# Fitting a nanobody to a PapB/FocB family regulator

How can a binder cover nonpolar patches on a protein while satisfying the polar groups between them? That is the problem posed by this site on an Escherichia coli PapB/FocB family regulator of fimbrial expression, where helices and a short loop mix hydrocarbon side chains with amides, charges and backbone groups.

Target sequence: MDDYVSVCWVEQKIKDGFIPGEMTDTHFNLLVALTTIYSEKVILALRLYLVDGYPRKDACERYNVSPGYFSVCLNRLDRTYRTARVLADYYFQV

Starting nanobody: QVQLVESGGGLVQAGGSLRLSCAASGSIASALYVGWYRQAPGKQRELVAAIYIRGTTTYADSVKGRFTLSRDNAKNTVYLQMNSLKPEDTAVYYCNVLSVGDYWGQGTQVTVSS

This is the structural model for those sequences.
Amino acid sequence: MDDYVSVCWVEQKIKDGFIPGEMTDTHFNLLVALTTIYSEKVILALRLYLVDGYPRKDACERYNVSPGYFSVCLNRLDRTYRTARVLADYYFQV
Amino acid sequence: QVQLVESGGGLVQAGGSLRLSCAASGSIASALYVGWYRQAPGKQRELVAAIYIRGTTTYADSVKGRFTLSRDNAKNTVYLQMNSLKPEDTAVYYCNVLSVGDYWGQGTQVTVSS
Repeated sequence: MDDYVSVCWVEQKIKDGFIPGEMTDTHFNLLVALTTIYSEKVILALRLYLVDGYPRKDACERYNVSPGYFSVCLNRLDRTYRTARVLADYYFQV
Repeated sequence: QVQLVESGGGLVQAGGSLRLSCAASGSIASALYVGWYRQAPGKQRELVAAIYIRGTTTYADSVKGRFTLSRDNAKNTVYLQMNSLKPEDTAVYYCNVLSVGDYWGQGTQVTVSS
């Protein structure tokens, strides 16, 4: 019962997208490491949004990242997050 | 288990330089992320410099152009060259290696006097 509820909670959070400021630094670094995002500026902007909780607009302005490019990269992180969640089933069945 | 030991901290006058080293007990060649963080008393830990496995480096705005992160995979060691040091760089500096686990060193004190 509790294990199923915990899994459903995590999957609901993934479906609802990222919540600004709720990602730990380690989690963010893992996701970025699994992507092909090469721009220092967009990585720093994404960190301000996901880890530090700054509004999306402020993060983009601080690092001169276009809102469109920011959204593309955030979507890449989202796909990586979802893929990693499915992959985890093969490592943490017990 | 990877153990990390920082060294190279100390007391230095403003404008001076220090080189921090972080020796790992195991291979860092396949690490997803290696980097340095710092924490001053009463403040939150902040990113200083890092490098991801695919090669992108990131530097905090306050250190860019003054600090250089490097690594020597053969020696399993991460370095932070700190030039043009300022009193606001005073903090405990921590090495971080993200691989099969999230590993942290115990920290090394850097004190920059004016």

Numbering is sequential along each chain, rather than by an antibody scheme. All structures and binding outcomes are computed predictions, not measurements. Changes are always in the binder, and each design is compared with the working design, the best so far.

## Around the CDR2 loop

How does Arg54→Asn + Thr57→Lys stack up against the starting nanobody?

Prediction: Ahead of it. Arg54 hydrogen-bonds to the backbone of target Thr35, whereas Asn bonds to that of target Ile37 and packs against target Tyr38. Position 57 only grazes target Glu40 either way. The short amide may fit the target's loop better, though neither change is isolated. Both enter the working design.

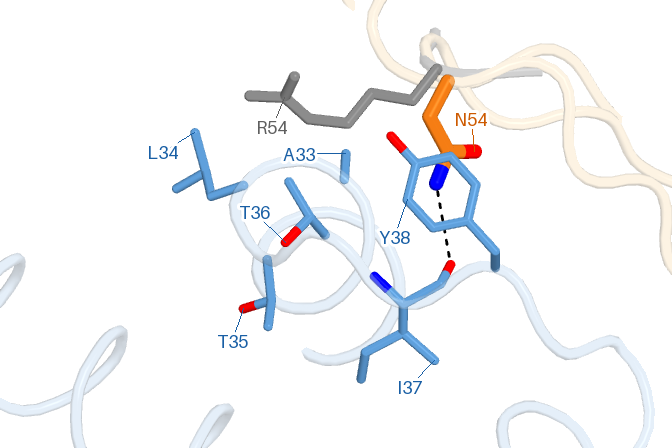
Arg54→Asn beside target Thr35, Ile37 and Tyr38, with the old side chain gray, the new one orange and target residues blue. Dashes in these pictures mark polar contacts in a single prediction; the description keeps to bonds found in a majority of the models.

Where should Leu32→Ser + Tyr52→Met + Asn54→Ile rank against the working design?

Prediction: Far below it, with no reliable placement on the target. Tyr52 normally hydrogen-bonds to target Asn29 and Arg47 and lies against target Val32, Ala33 and Ile43. Losing that ring and hydroxyl plausibly matters more than losing Leu32's glancing contact, but the Asn54 amide goes too.

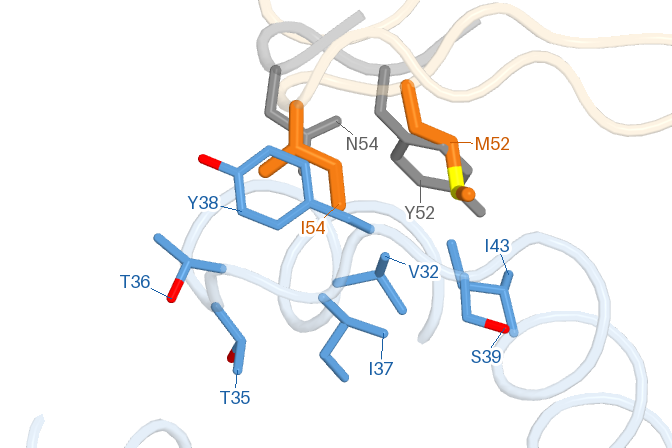
Tyr52→Met + Asn54→Ile, overlaid on the earlier pose, near target Val32, Ile37, Tyr38 and Ile43.

Does Leu32→Ile + Tyr52→Val damage the interface?

Prediction: Yes, binding likely suffers badly, and no dependable complex emerges. Ile resembles the peripheral Leu32, so suspicion falls on Val, which has neither tyrosine's reach nor its hydroxyl.

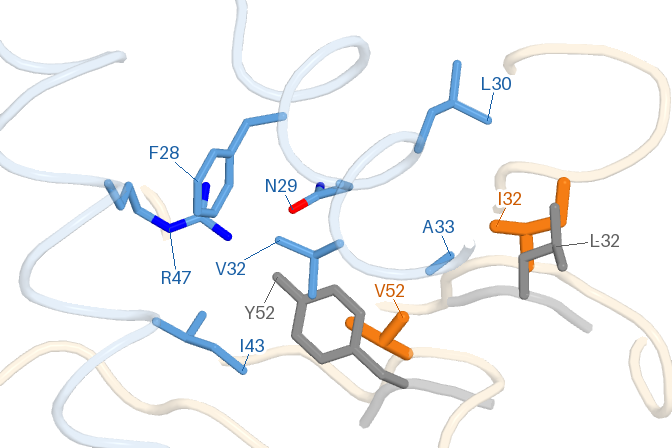
Tyr52→Val + Leu32→Ile near target Asn29, Val32, Ala33 and Ile43.

Is Thr56→Asp + Tyr59→Gln affinity-enhancing, affinity-reducing or neutral?

Prediction: Strongly affinity-reducing, with the binding position unresolved. Thr56 rests on target Tyr38 and Ile43, a likely poor setting for a carboxylate, especially near target Glu40. Tyr59 bonds to that glutamate through its backbone, which Gln could in principle still do.

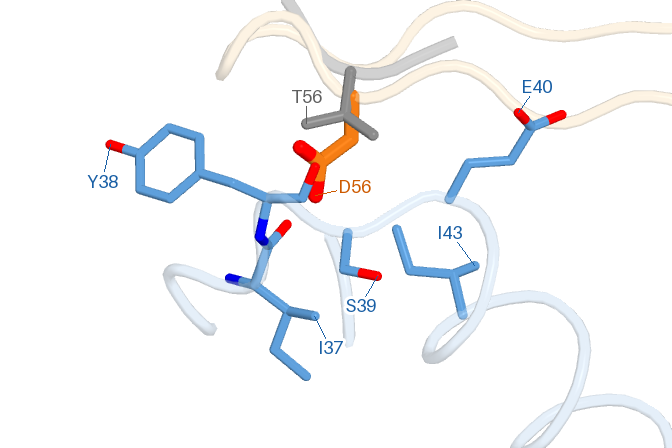
Thr56→Asp, overlaid on the earlier pose, near target Tyr38, Glu40 and Ile43.

## CDR3 and the flanking contacts

How does Thr58→Pro + Leu98→Tyr compare with the working design?

Prediction: Far behind it. Pro keeps contact with target Glu40 but leaves target Ile43 and Leu44, while Tyr98 keeps target Thr26 and Leu30 but leaves Asn29. Binder Arg45 gains a salt bridge to target Asp25, yet binder Tyr37 and Asn54 each lose a hydrogen bond. A constrained backbone and a larger ring may shift the whole fit.

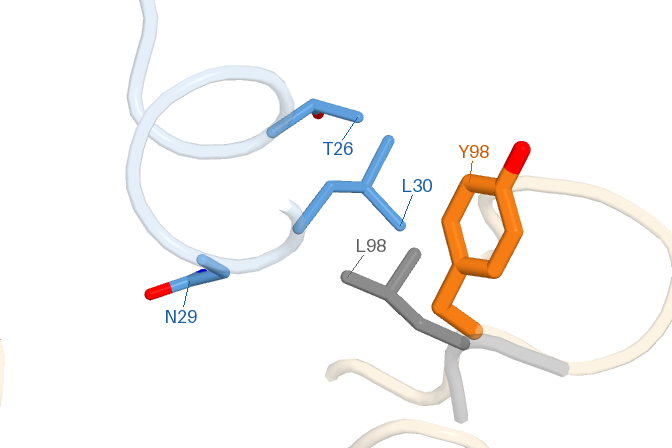
Leu98→Tyr beside target Thr26, Asn29 and Leu30.

How should Tyr33→Phe + Asn54→Gly be ranked?

Prediction: About level with the working design, which stays as it is. Phe packs against target Asn29 as Tyr does. Gly gives up the bond to target Ile37 and only brushes target Tyr38, while binder Ile53 gains packing on target Ala33. Neither the hydroxyl at 33 nor the amide at 54 seems essential.

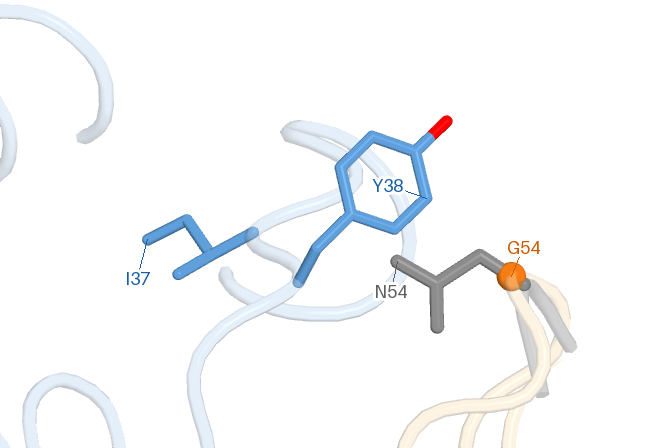
Asn54→Gly beside target Ile37 and Tyr38.

Does Val100→Gly + Asp102→Asn harm binding?

Prediction: No, binding likely benefits, and both changes are carried forward. Asn preserves Asp's hydrogen bond to target Thr26, and position 100 has no lasting contact either way. Binder Leu32 settles against target Ala33. Removing a charge near target Asp25 might help, but the contacts offer no clear explanation.

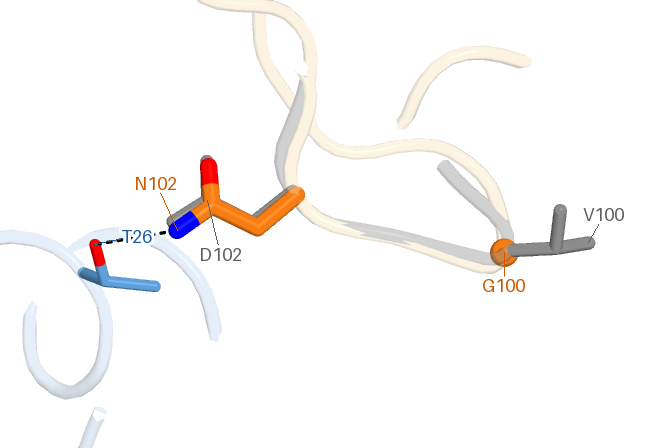
Asp102→Asn + Val100→Gly, shown with target Thr26.

## The aromatic positions 33 and 52

How would you classify the effect of Tyr52→Trp + Asn54→Asp + Leu98→Gly on affinity?

Prediction: Sharply reducing, without a credible docked structure. Trp is bulkier than Tyr and lacks the hydroxyl that can bond to target Asn29. Asp puts a charge by the target's loop, and Gly removes the side chain covering target Thr26 and Leu30. Any of these could contribute.

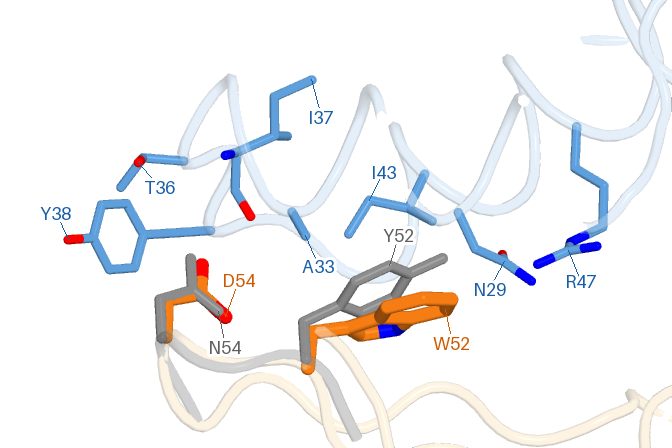
Tyr52→Trp + Asn54→Asp, overlaid on the earlier pose, near target Asn29, Ala33, Ile37 and Tyr38.

How does Tyr33→Leu + Tyr52→Glu + Thr56→Arg measure up?

Prediction: Far behind the working design, with its placement uncertain. Both tyrosines pack against and hydrogen-bond to target Asn29 in the working design. Removing both rings, while bringing charges to the patch formed by target Val32, Tyr38 and Ile43, probably spoils the fit.

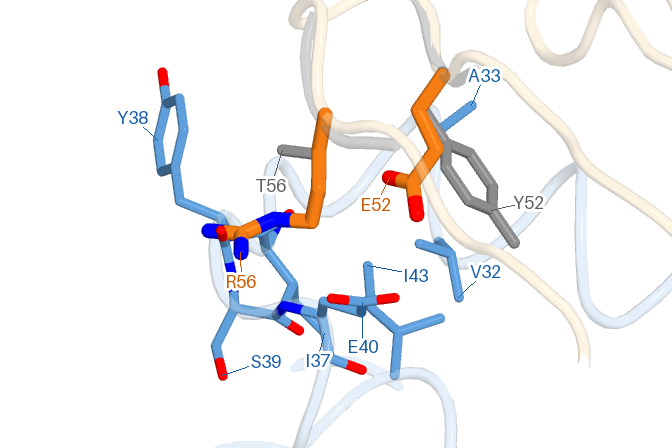
Tyr52→Glu + Thr56→Arg, overlaid on the earlier pose, near target Val32, Tyr38 and Ile43.

Where does Tyr33→Trp + Ile53→Val rank?

Prediction: Far below the working design. Trp still packs on target Asn29 but loses Tyr33's hydrogen bond, and Val, like Ile, skims target Ala33. Binder Tyr52 and Asn102 also lose their hydrogen bonds. Since Phe appears tolerated at 33, tryptophan's bulk is a likelier cause than the missing hydroxyl.

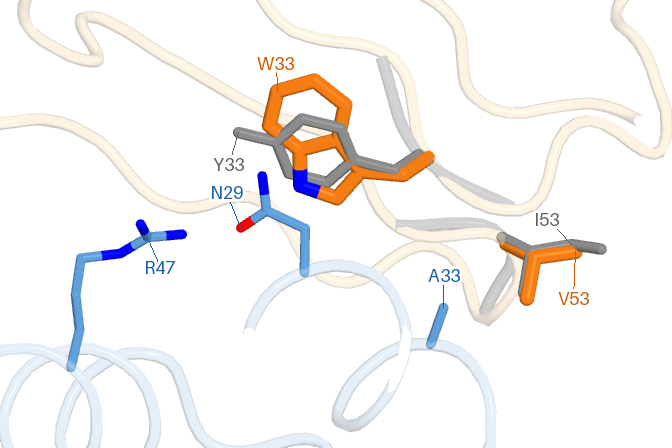
Tyr33→Trp + Ile53→Val near target Asn29, Ala33 and Arg47.

Does Leu32→Ala + Tyr52→Leu + Tyr59→Phe weaken the interface?

Prediction: Yes, probably severely, as no convincing complex forms. Ala shortens the side chain resting on target Ala33, and Phe retains the backbone that bonds to target Glu40. Leu at 52 is hydrophobic, but presumably cannot replace a flat ring with a polar tip.

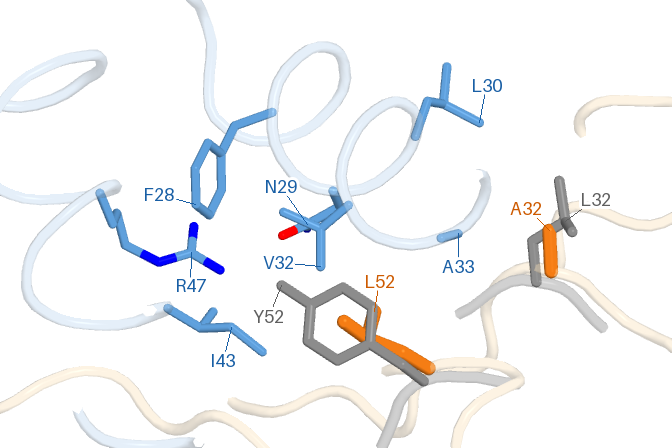
Tyr52→Leu + Leu32→Ala near target Asn29, Val32, Ala33 and Ile43.

## Packing along CDR2 and CDR3

Does Thr56→Ser + Leu98→Ala enhance affinity, reduce it or leave it alone?

Prediction: It reduces affinity greatly and leaves the orientation in doubt. Ser removes a methyl group from the residue against target Tyr38, and Ala removes most of the side chain over target Thr26 and Leu30. Thinning two separate contacts may leave too little packing.

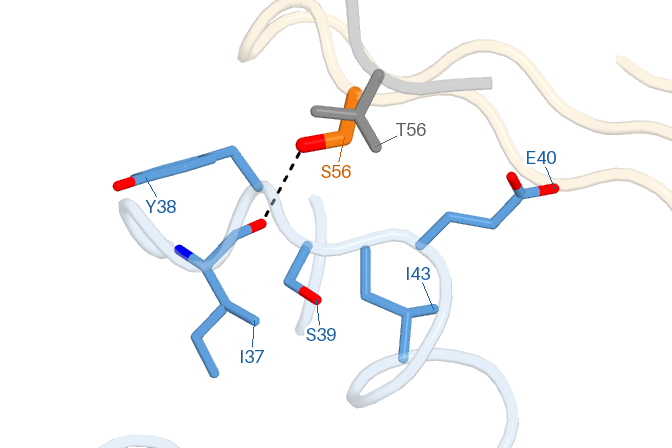
Thr56→Ser near target Tyr38, Glu40 and Ile43.

How does Tyr33→Phe + Thr58→Ile + Ser99→Gly stack up?

Prediction: Ahead of the working design, which takes on all three changes. Ile keeps Thr's contacts with target Glu40 and Ile43 and adds target Leu44. Phe still packs on target Asn29 without the hydrogen bond, position 99 makes no sustained contact, and binder Asn102 loses its bond to target Thr26. Fuller nonpolar packing at 58 is a plausible but unisolated cause.

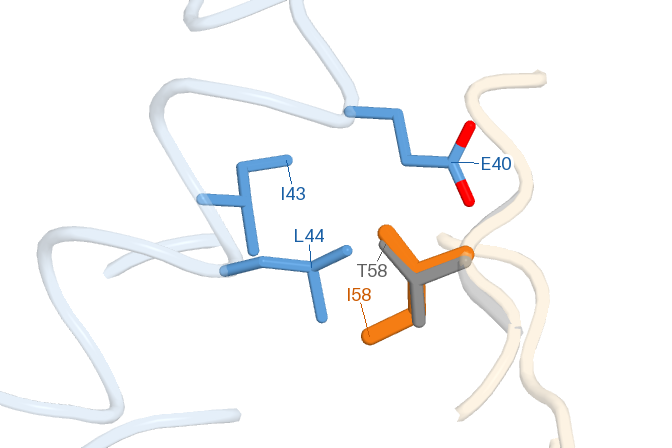
Thr58→Ile beside target Glu40, Ile43 and Leu44.

What rank does Tyr52→Lys + Leu98→Ile earn?

Prediction: Far below the working design, with no trustworthy binding position. Lys brings a flexible, charged chain where a ring covers target Val32, Ala33 and Ile43. Ile branches nearer the backbone than Leu and may also fit target Thr26 and Leu30 less well.

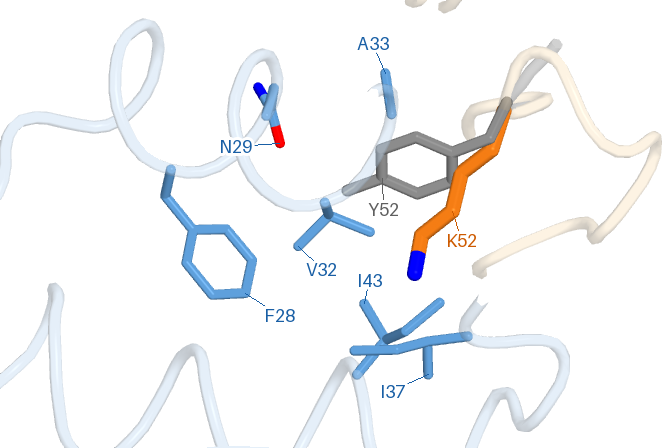
Tyr52→Lys, overlaid on the earlier pose, near target Asn29, Val32, Ala33 and Ile43.

Is Tyr52→Ile + Ile58→Met detrimental to binding?

Prediction: Yes, likely very much so. Ile52 loses the bond to target Asn29 and only grazes target Val32, Ile37 and Ile43. Met58 keeps target Glu40 and Ile43 but misses Leu44. Binder Thr56 gains a bond to the backbone of target Tyr38, apparently too little to offset the lost packing.

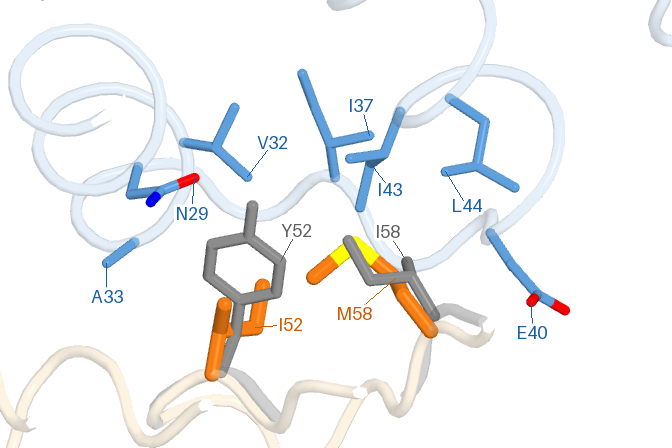
Tyr52→Ile + Ile58→Met near target Asn29, Val32, Ile43 and Leu44.

Is Asn54→Asp + Thr56→Ser enhancing, reducing or neutral for affinity?

Prediction: Heavily reducing, and the complex is poorly defined. Both original residues lie against target Tyr38. Asp cannot donate a side-chain hydrogen bond to the backbone of target Ile37, but Gly seems tolerated without that bond, so the new charge or the smaller Ser is more suspect.

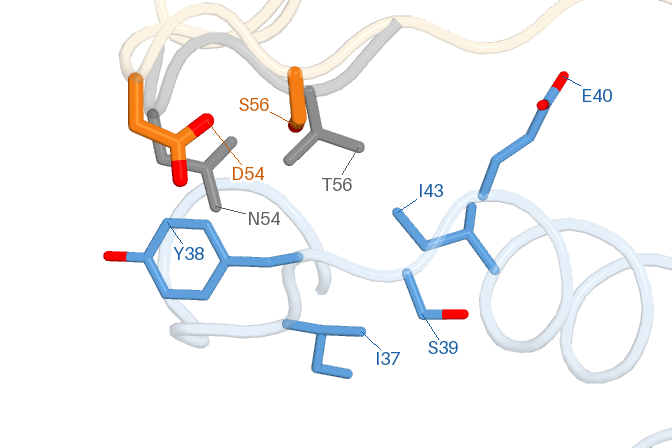
Asn54→Asp + Thr56→Ser, overlaid on the earlier pose, near target Ile37, Tyr38 and Glu40.

How does Asn54→Asp + Ile58→Ala fare against the working design?

Prediction: Far behind it, again without a settled placement. Ala is probably too short to span target Glu40, Ile43 and Leu44 as Ile does. Asp54 recurs in poorly ranked designs, but never alone, so its share is unknown.

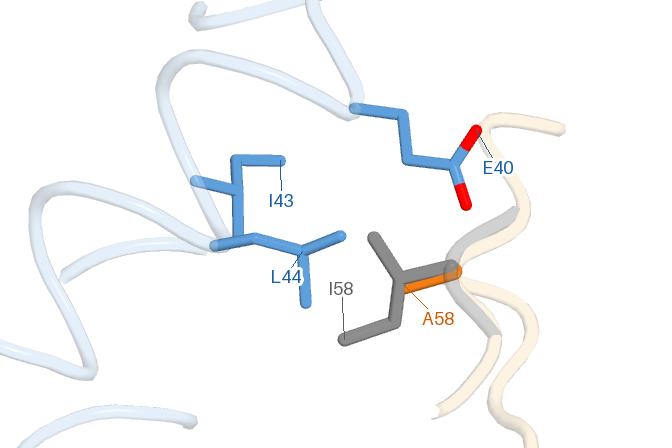
Ile58→Ala, overlaid on the earlier pose, near target Glu40, Ile43 and Leu44.

Where would you place Leu32→Ile + Ile58→Asp?

Prediction: Far below the working design, with no reliable docking. Asp would put a negative charge beside target Glu40 and against nonpolar Ile43 and Leu44, risking repulsion and a cost for shedding water. Ile32 may also disturb the packing on target Ala33.

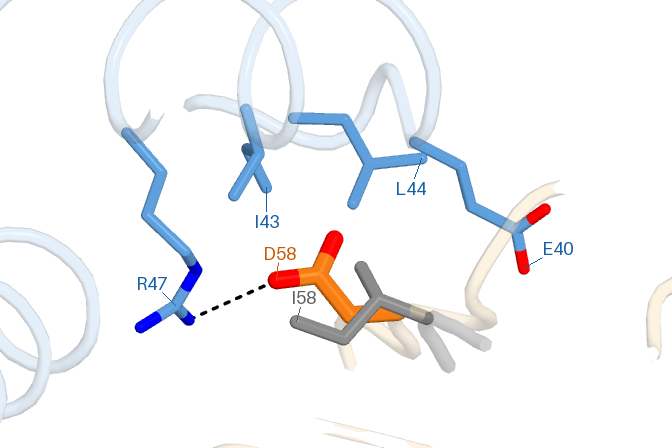
Ile58→Asp near target Glu40, Ile43, Leu44 and Arg47.

Does Asn54→Tyr + Tyr59→Arg + Leu98→Trp hurt the interface?

Prediction: Yes, binding likely suffers greatly. Tyr54 trades the bond to target Ile37 for glancing contacts. Arg59 keeps the backbone bond to target Glu40, and Trp98 still packs on target Thr26 and Leu30. However, binder Lys64 loses its salt bridge to target Glu40 and binder Leu32 leaves target Ala33, suggesting that the new side chains unsettle the fit.

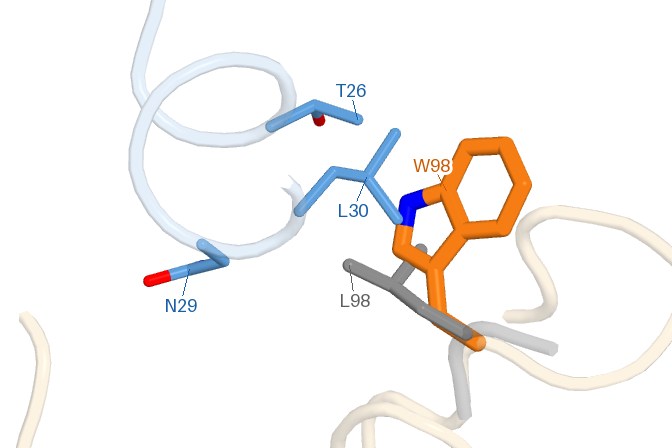
Leu98→Trp beside target Thr26, Asn29 and Leu30.

## The whole interface

The best design carries Tyr33→Phe + Arg54→Asn + Thr57→Lys + Thr58→Ile + Ser99→Gly + Val100→Gly + Asp102→Asn. It is predicted to bind far better than the starting nanobody, with a confidently modelled interface.

Final sequence: QVQLVESGGGLVQAGGSLRLSCAASGSIASALFVGWYRQAPGKQRELVAAIYINGTKIYADSVKGRFTLSRDNAKNTVYLQMNSLKPEDTAVYYCNVLGGGNYWGQGTQVTVSS

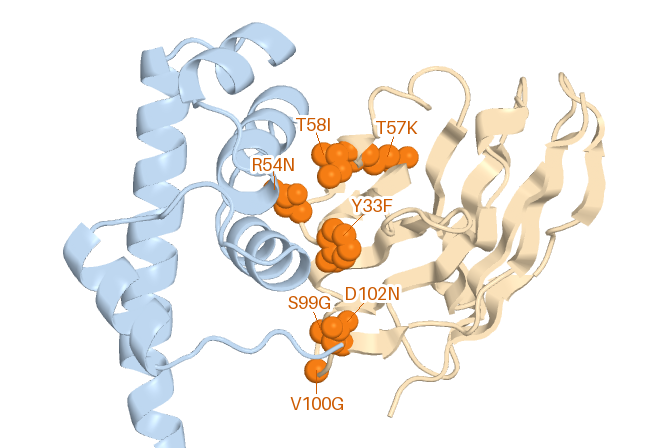
The whole final complex, with the target pale blue, the binder pale orange and side chains that differ from the start as orange spheres.

The predictions favor tyrosine at binder position 52, bonding to target Asn29 while covering target Val32, Ala33 and Ile43. Every design replacing it ranks far lower, although each carries other changes too. Around it, they favor Phe or Tyr at 33 against target Asn29, Leu32 on target Ala33, Ile58 over target Ile43 and Leu44, and Leu98 over target Thr26 and Leu30. Beside the target's loop, they favor a small neutral residue such as Asn at 54 and Thr at 56.

The modelled interface also retains polar anchors that no design changes directly. Binder Tyr37 bonds to target Asp25 and Asn29, while binder Asp61 and Lys64 form salt bridges with target Arg62 and Glu40, respectively.

The predictions argue against acidic residues at 54, 56 and 58, tryptophan at 33, and much larger or smaller side chains at 98. Overall, they favor closely sized side chains on the nonpolar patches, with charged partners at the framework contacts.